Student: The target is a TetR-family transcriptional regulator from Kibdelosporangium aridum.
Target sequence: MALREMKVQRTRQAIVAVGAGLFLSQGYDATTMEQIAERAEVGKSTLYRYFPTKEDVLLGSFSARMGVTAELVRSRPADEDLSVVLGHVVRAYVQVNDAATRELRAIIDAHPAARAKVWDLVAQEQALLEAALAERLGLDAPDLGVVMSARIATTLAVVASENVLGDHRPLDERIERILRDLDHARIVFPSVPSGV
Starting binder: DDDFQDKLAAFYQGAYEFQYLAELLGSSLDNPDDWPEGVQEARDEMSEVFEEASENPEDIDEDTLDEAIEALNEGVEELEELLE

Here is the predicted structure of the unmutated complex.
Amino acid sequence: MALREMKVQRTRQAIVAVGAGLFLSQGYDATTMEQIAERAEVGKSTLYRYFPTKEDVLLGSFSARMGVTAELVRSRPADEDLSVVLGHVVRAYVQVNDAATRELRAIIDAHPAARAKVWDLVAQEQALLEAALAERLGLDAPDLGVVMSARIATTLAVVASENVLGDHRPLDERIERILRDLDHARIVFPSVPSGV
Amino acid sequence: DDDFQDKLAAFYQGAYEFQYLAELLGSSLDNPDDWPEGVQEARDEMSEVFEEASENPEDIDEDTLDEAIEALNEGVEELEELLE
Repeated sequence: MALREMKVQRTRQAIVAVGAGLFLSQGYDATTMEQIAERAEVGKSTLYRYFPTKEDVLLGSFSARMGVTAELVRSRPADEDLSVVLGHVVRAYVQVNDAATRELRAIIDAHPAARAKVWDLVAQEQALLEAALAERLGLDAPDLGVVMSARIATTLAVVASENVLGDHRPLDERIERILRDLDHARIVFPSVPSGV
Repeated sequence: DDDFQDKLAAFYQGAYEFQYLAELLGSSLDNPDDWPEGVQEARDEMSEVFEEASENPEDIDEDTLDEAIEALNEGVEELEELLE
């Protein structure tokens, strides 16, 4: 990692961490961008360059990790099966999202601007992941297989996080169970409807 | 309390950096028992603070925060060594 990138990341993370502490200790609505800048010991112009809005600070741990799944794909051995590579992606994806938002989820759910930012970040991460998978496969651009593989990995992470199966085990064990059981799952794929 | 807020900020900064580095190393850290001891301690201490924060962030024990911050600093250093 280049020295400049490490310094930028540390400054961004300091701002995000200060924001999280203030949001949780004094409340989201009561916290101002000026308070965040002051406590993080950054100028207002620096703060607004990294985070145009308070919602961007709230979600900064997600945006700071933008591209982590893509970097993970690139770091895997070239001869590793793609299914195993995607298993690592699922674990990384869920661990980041669950830990980063657990304490702040009520705030995010209560604020439409924050919810919209979440959708934006998910879309950006998907595009980066798809590009990394295409590159790994020697493709000029993501094809249907790459797009669907990335979307399935994200969906599996969501299924594990939302606990739709009622599994009371810790999240990382739920992820491993879902990945092991996937080959036995009766997945029904849609087909062209009759008479359309 | 400024001192408590400073500790919360320090904790979250360490936790976010730890989680980021652990994600980059995820495949190399598949078995938690194979993790460097400092990384295991950081995960455990971080998890304890997250549990307290989810219940009542205003009443997080400051000794627990201090222990977690120290463990995270060591764990992050060990994770950085693995990336090099």
Structures and binding changes alike are a computer model's predictions; nobody has observed them in an experiment. The first variant has one swap, Q13→A, in the binder's helix 1. The model gives the starting design no trustworthy placement, so I can't say what Q13 touches. Tighter or looser binding after it?

Tutor: Tighter, as predicted. Now there is a placement to read, and the binder's A13 rests against the target's A17. A small nonpolar side chain probably suits that alanine better than a polar glutamine. Q13→A is carried forward, and this variant becomes the reference.

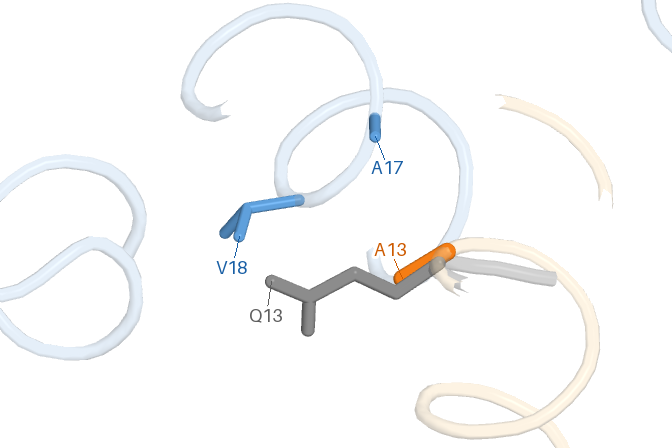
Close-up of Q13→A, old side chain gray, new one orange and target residues A17 and V18 blue, with the old binder laid onto the new pose. Here and below, any dashes link polar atoms that lie close in one sampled model; the description keeps to bonds found in a majority of the models.

Student: Next is S28→D, near the end of helix 1, where S28 has no steady contact with the target. Could it give the binder a tighter hold?

Tutor: No, the predicted hold stays similar. D28 finds no steady contact either, so the added charge probably has nothing on the target to act on. The reference keeps S28.

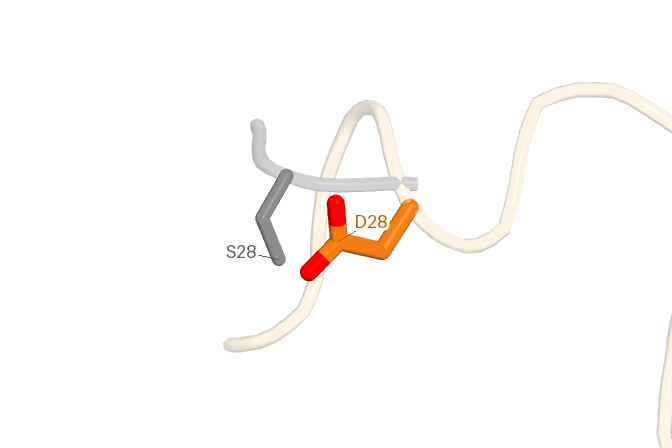
Close-up of S28→D, with no target residue close enough to be drawn.

Student: Now three swaps together: D6→E, Y20→A and E78→V. In the reference, D6 on helix 1 pairs its charge with the target's R39, and its backbone hydrogen-bonds to R39 too. Y20, also on helix 1, lies against the target's Q13. E78 on helix 3 has no steady contact. Compared with the reference, has binding improved?

Tutor: No, predicted binding declines, and by a lot. The model no longer settles on a believable placement, so there are no new contacts to compare. The loss can't be pinned on any one of the three, and all are dropped.

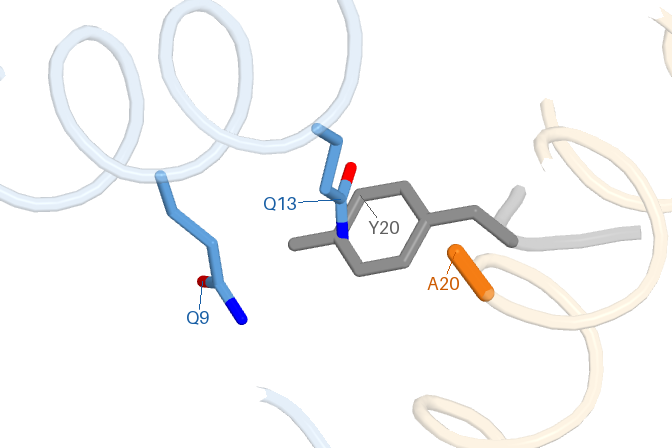
Close-up of Y20→A, with target residues Q9 and Q13 drawn.

Student: quick q: do A9→F, Y20→A and L24→E, all on helix 1, make the binder bind better? A9 has only slight contact with the target's G21, S25 and R39, Y20 lies against its Q13, and L24 has no steady contact.

Tutor: Yes, predicted binding goes up by a large margin. F9 now packs against the target's V18, G21, L22 and R39. E24 forms a salt bridge with R10 and a hydrogen bond with Q9, while A20 still touches Q13. The whole pose shifts as well: Y16 reaches the target's L24 and A100, and F50 reaches A99, while D6 loses its backbone bond to R39. A likely reason is the added nonpolar surface and paired charge, though the trio can't be split here. All three swaps join the reference.

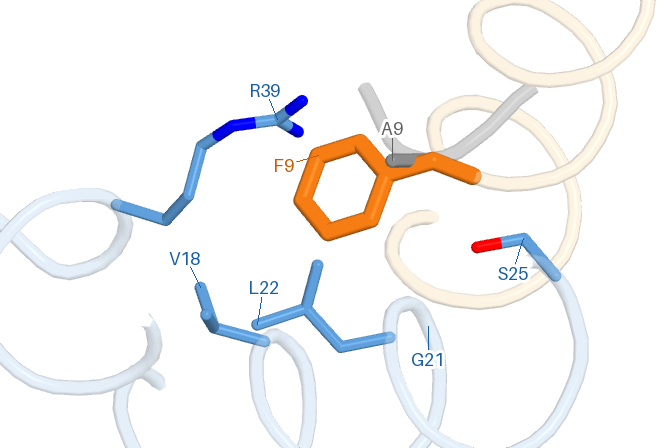
Close-up of A9→F, with target residues V18, G21, L22, S25 and R39 drawn.

Student: I wonder if you could help me understand the effect of F9→Q alone. F9 packs against the target's V18, G21, L22 and R39.

Tutor: Recognition suffers badly in the prediction, and the model loses its trustworthy placement. Glutamine is polar and has no ring, so it probably can't replace phenylalanine's nonpolar contact. As a lone swap, this does point to F9 itself, which stays.

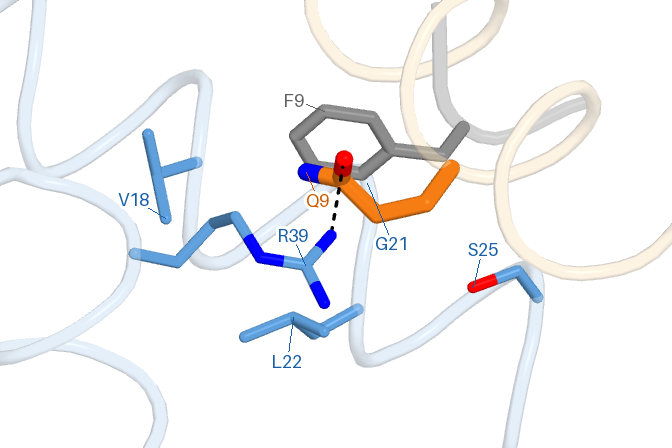
Close-up of F9→Q, with target residues V18, G21, L22, S25 and R39 drawn.

Student: Choose one label for L8→K: beneficial, detrimental or neutral. L8, on helix 1, rests on the target's S25.

Tutor: Neutral, by prediction. K8 still rests on S25, perhaps because lysine's long carbon chain can stand in for leucine there. The reference keeps L8.

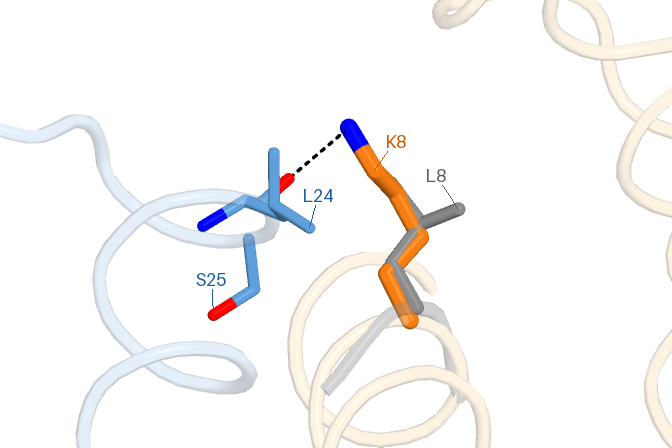
Close-up of L8→K, with target residues L24 and S25 drawn.

Student: Tighter or looser after Y12→V, D30→F and F50→M? Y12 on helix 1 packs on the target's L24, D30 in a loop has no steady contact, and F50 on helix 2 packs on A99 and A100.

Tutor: Looser, the model expects. V12 touches the target's A20, G21 and L24, F30 still finds nothing steady, and M50 moves to E103. Y16 also loses its contact with L24. Replacing two aromatic rings may cost contact, but the swaps came together, so the blame is shared. None is kept.

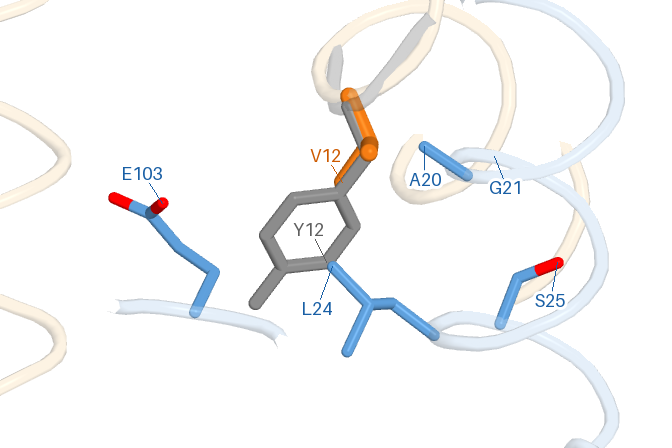
Close-up of Y12→V, with target residues A20, G21, L24, S25 and E103 drawn.

Student: Could E23→N with E24→K give the binder a tighter hold? Both sit on helix 1. E23 packs on the target's R65 and pairs with its charge; E24 pairs with R10 and hydrogen-bonds to Q9.

Tutor: No, a much looser hold is predicted. N23 has only faint contact with R65 and Q95, and K24 only faint contact with Q9 and Q13. Y12 gains S25, but A20 loses the target's Q13. The likely reason is charge: both acids facing arginines are gone, and lysine would repel R10. Both glutamates stay.

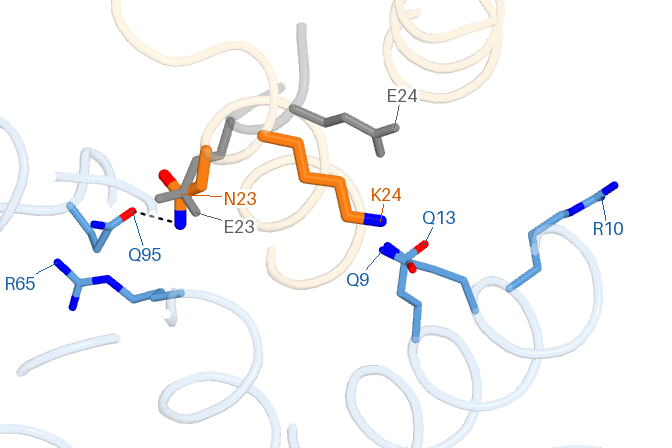
Close-up of E23→N and E24→K, with target residues Q9, R10, Q13, R65 and Q95 drawn.

Student: What about E24→H by itself, against that same R10 salt bridge and Q9 hydrogen bond? Compared with the reference, has binding improved?

Tutor: No, predicted binding declines. H24 only grazes the target's M1, Q9 and Q13, and the salt bridge is gone. Histidine lacks glutamate's negative charge, which probably explains the loss. E24 stays.

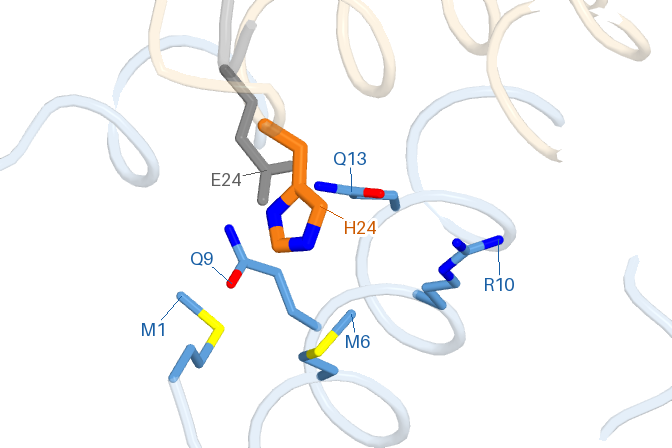
Close-up of E24→H, with target residues M1, M6, Q9, R10 and Q13 drawn.

Student: quick q: do Y12→A, Y16→Q and L21→G, all on helix 1, help? Y12 packs on the target's L24. Y16 packs on A17, A20, L24, A100 and L104 and hydrogen-bonds to the backbone of A100. L21 just grazes R10 and Q13.

Tutor: No, it binds far worse in the prediction, with no placement worth trusting. Losing two aromatic side chains at once probably strips away much nonpolar contact, but the three effects can't be separated. The reference is unchanged.

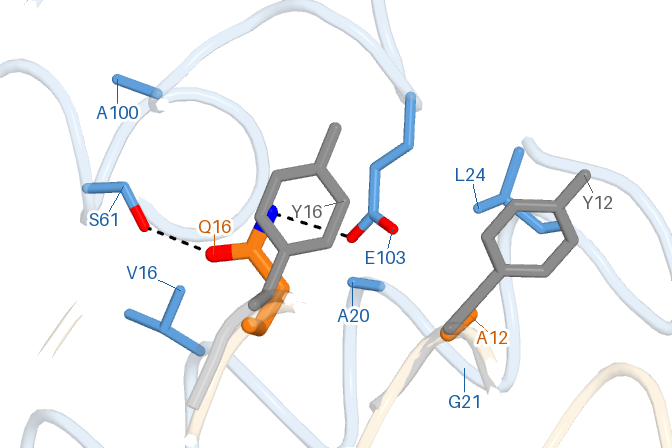
Close-up of Y16→Q and Y12→A, with target residues V16, A20, G21, L24, S61, A100 and E103 drawn.

Student: I wonder what W35→F does to recognition. W35 is in a loop, without steady contact to the target.

Tutor: Recognition looks essentially the same in the model. F35 has no steady contact either, so one ring replaces another away from the interface. W35 stays.

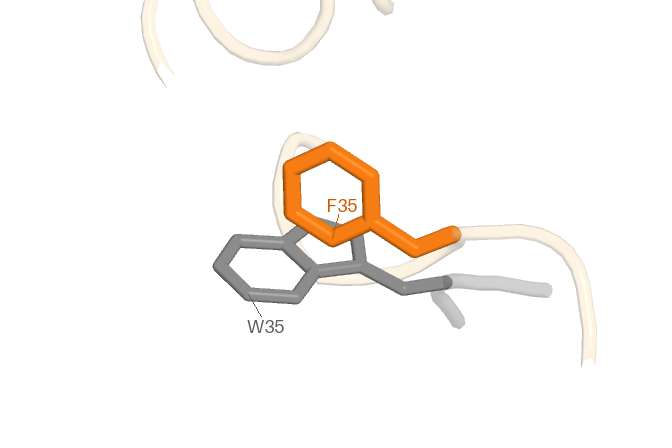
Close-up of W35→F, with no target residue close enough to be drawn.

Student: One label for Y16→M alone, please: beneficial, detrimental or neutral? Y16 still has the broad contacts you just heard, including the hydrogen bond to A100's backbone.

Tutor: Detrimental, by prediction. M16 keeps the target's A17, A20 and L104 but loses L24, A100 and the hydrogen bond. Methionine is nonpolar but has no ring, so it probably fills the site less well. Y16 stays.

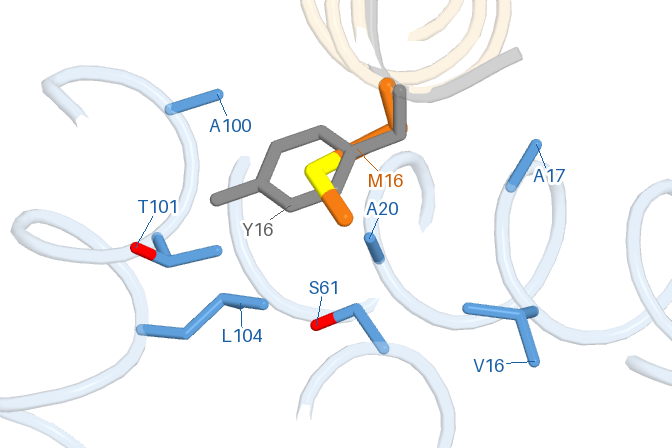
Close-up of Y16→M, with target residues V16, A17, A20, S61, A100, T101 and L104 drawn.

Student: Tighter or looser after E23→D with S54→R? E23 packs on the target's R65 and pairs with its charge; S54 on helix 2 has no steady contact.

Tutor: Tighter, the model predicts. D23 keeps the salt bridge with R65, but R54 ends up near R102, a like charge. Y16 also loses L24, A100 and its hydrogen bond to A100's backbone. These contacts don't explain the gain, and the two swaps aren't separated. Both enter the reference.

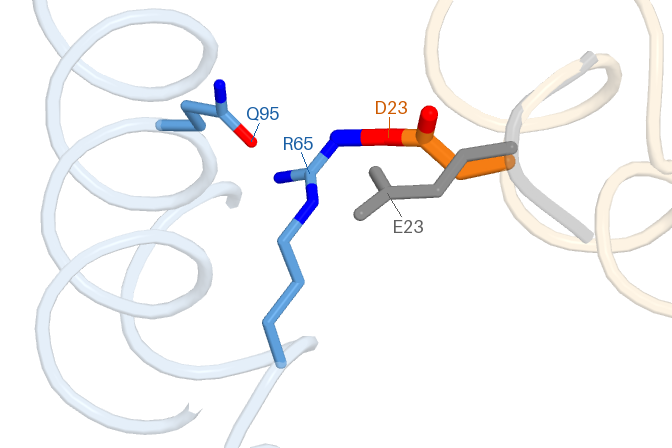
Close-up of E23→D, with target residues R65 and Q95 drawn.

Student: Could Y16→F give a tighter hold? Y16 now packs on the target's A17, A20 and L104 and hydrogen-bonds to E103.

Tutor: No, the predicted hold stays similar. F16 gives up the hydrogen bond, keeps the packing and adds L24. The nonpolar ring probably matters more here than the hydroxyl. Y16 stays in the reference.

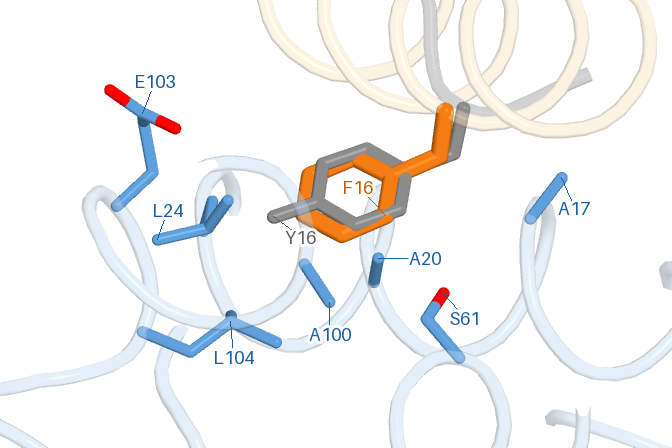
Close-up of Y16→F, with target residues A17, A20, L24, S61, A100, E103 and L104 drawn.

Student: Next, Y12→F, Y16→H and L83→W. Y12 packs on the target's L24, Y16 is as before, and L83 on helix 3 only grazes R10. Compared with the reference, has binding improved?

Tutor: No, binding declines sharply in the prediction. F12 touches G21, L24 and S25. H16 touches V16, A17 and A20 and hydrogen-bonds to S61, but loses L104 and E103. W83 has no steady contact. Elsewhere, Q5 loses S25 and Q26, and E24 loses its bond to Q9. Histidine's more polar ring may suit the site poorly, though the trio leaves that open. All three are dropped.

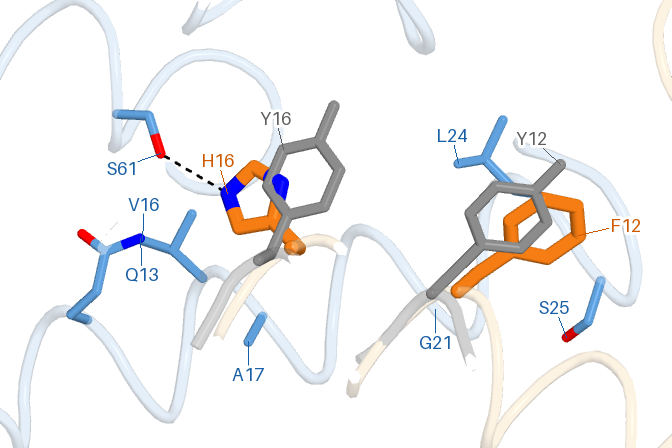
Close-up of Y16→H and Y12→F, with target residues Q13, V16, A17, G21, L24, S25 and S61 drawn.

Student: quick q: do L8→A, Y16→R and L21→G make it bind better? L8 rests on the target's S25, Y16 is unchanged, and L21 grazes R10 and Q13.

Tutor: No, it binds far worse by prediction, and no placement can be trusted. A charged arginine probably fits poorly where Y16 meets nonpolar residues, but the other two swaps may contribute. The reference stands.

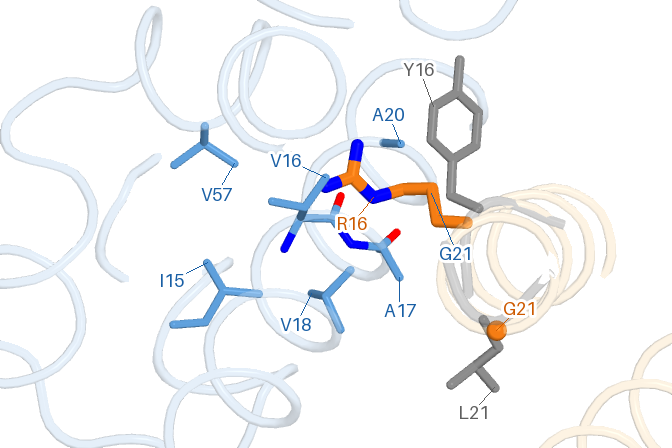
Close-up of Y16→R and L21→G, with the variant laid onto the earlier design's pose and target residues I15, V16, A17, V18, A20, G21 and V57 drawn.

Student: I wonder how Q5→K, Y16→F and Q19→E together affect recognition. All are on helix 1. Q5 packs on the target's S25 and Q26, Y16 is as before, and Q19 just grazes A99.

Tutor: Recognition looks essentially the same in the model. K5 only grazes S25 and E19 has no steady contact, while F16 packs on A17, A20, L24, E103 and L104. Keeping an aromatic ring at 16 may be what preserves the hold. The reference doesn't change.

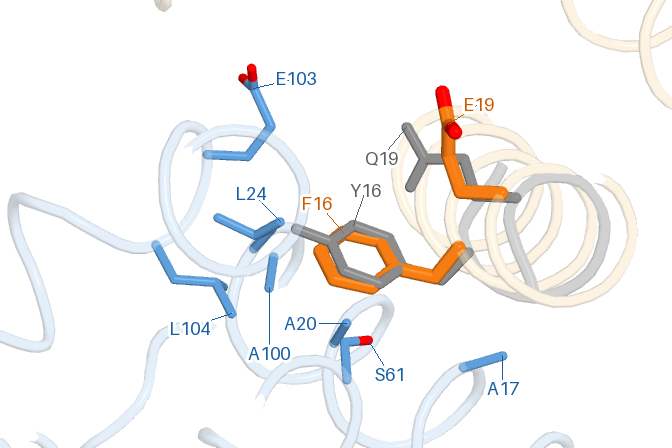
Close-up of Y16→F and Q19→E, with target residues A17, A20, L24, S61, A100, E103 and L104 drawn.

Student: Choose a label for Y12→W, A20→N and D23→E, again all on helix 1. Y12 packs on the target's L24, A20 on its Q13, and D23 pairs with R65.

Tutor: Detrimental, by prediction. W12 reaches L24, A100 and E103, and N20 still touches Q13, but E23 only grazes R65. The pose shifts: Y16 regains A100, F50 trades E103 for D98, and E24 loses its hydrogen bonds to Q9 and Q13. Weaker polar pairing may outweigh the added packing, with no single swap to blame. None is kept.

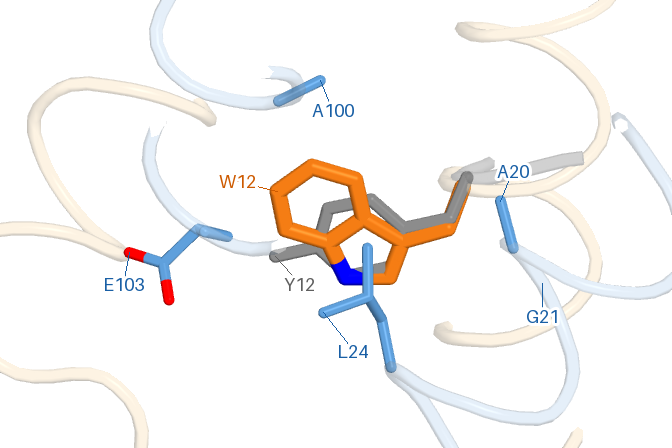
Close-up of Y12→W, with target residues A20, G21, L24, A100 and E103 drawn.

Student: So which design is the overall best?

Tutor: The reference from E23→D with S54→R. It carries Q13→A, A9→F, Y20→A, L24→E, E23→D and S54→R, and is predicted to bind far better than the start.
Final binder: DDDFQDKLFAFYAGAYEFQALADELGSSLDNPDDWPEGVQEARDEMSEVFEEARENPEDIDEDTLDEAIEALNEGVEELEELLE

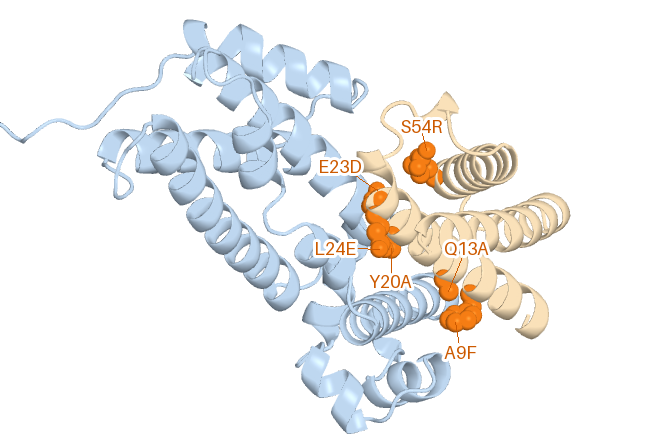
The whole final complex, target pale blue and binder pale orange, with the side chains that differ from the start as orange spheres.

Student: What does this target want from a binder, then?

Tutor: The predictions favor a helix 1 that combines nonpolar rings with acids. Position 9 wants phenylalanine against V18, G21, L22 and R39; glutamine there fails. Position 16 wants a large, mostly nonpolar ring: tyrosine and phenylalanine do equally well, methionine is worse, and histidine, glutamine and arginine appear only in variants that fare far worse. Position 24 wants glutamate facing R10, not histidine or, probably, lysine. Position 23 favors an acid facing R65, though aspartate's edge over glutamate is unproven. Position 13 favors a small alanine.

Other positions are less certain. Tyrosine at 12 is the safe choice, since every replacement came in a losing group. Position 8 accepts leucine or lysine, and alanine at 20 is compatible with the best design but never tested alone. Avoid putting positive charge near R10, and don't count on swaps at 28 or 35, away from the interface, to help. R54 belongs to the best design, but its nearness to R102 gives no reason to copy it as a rule.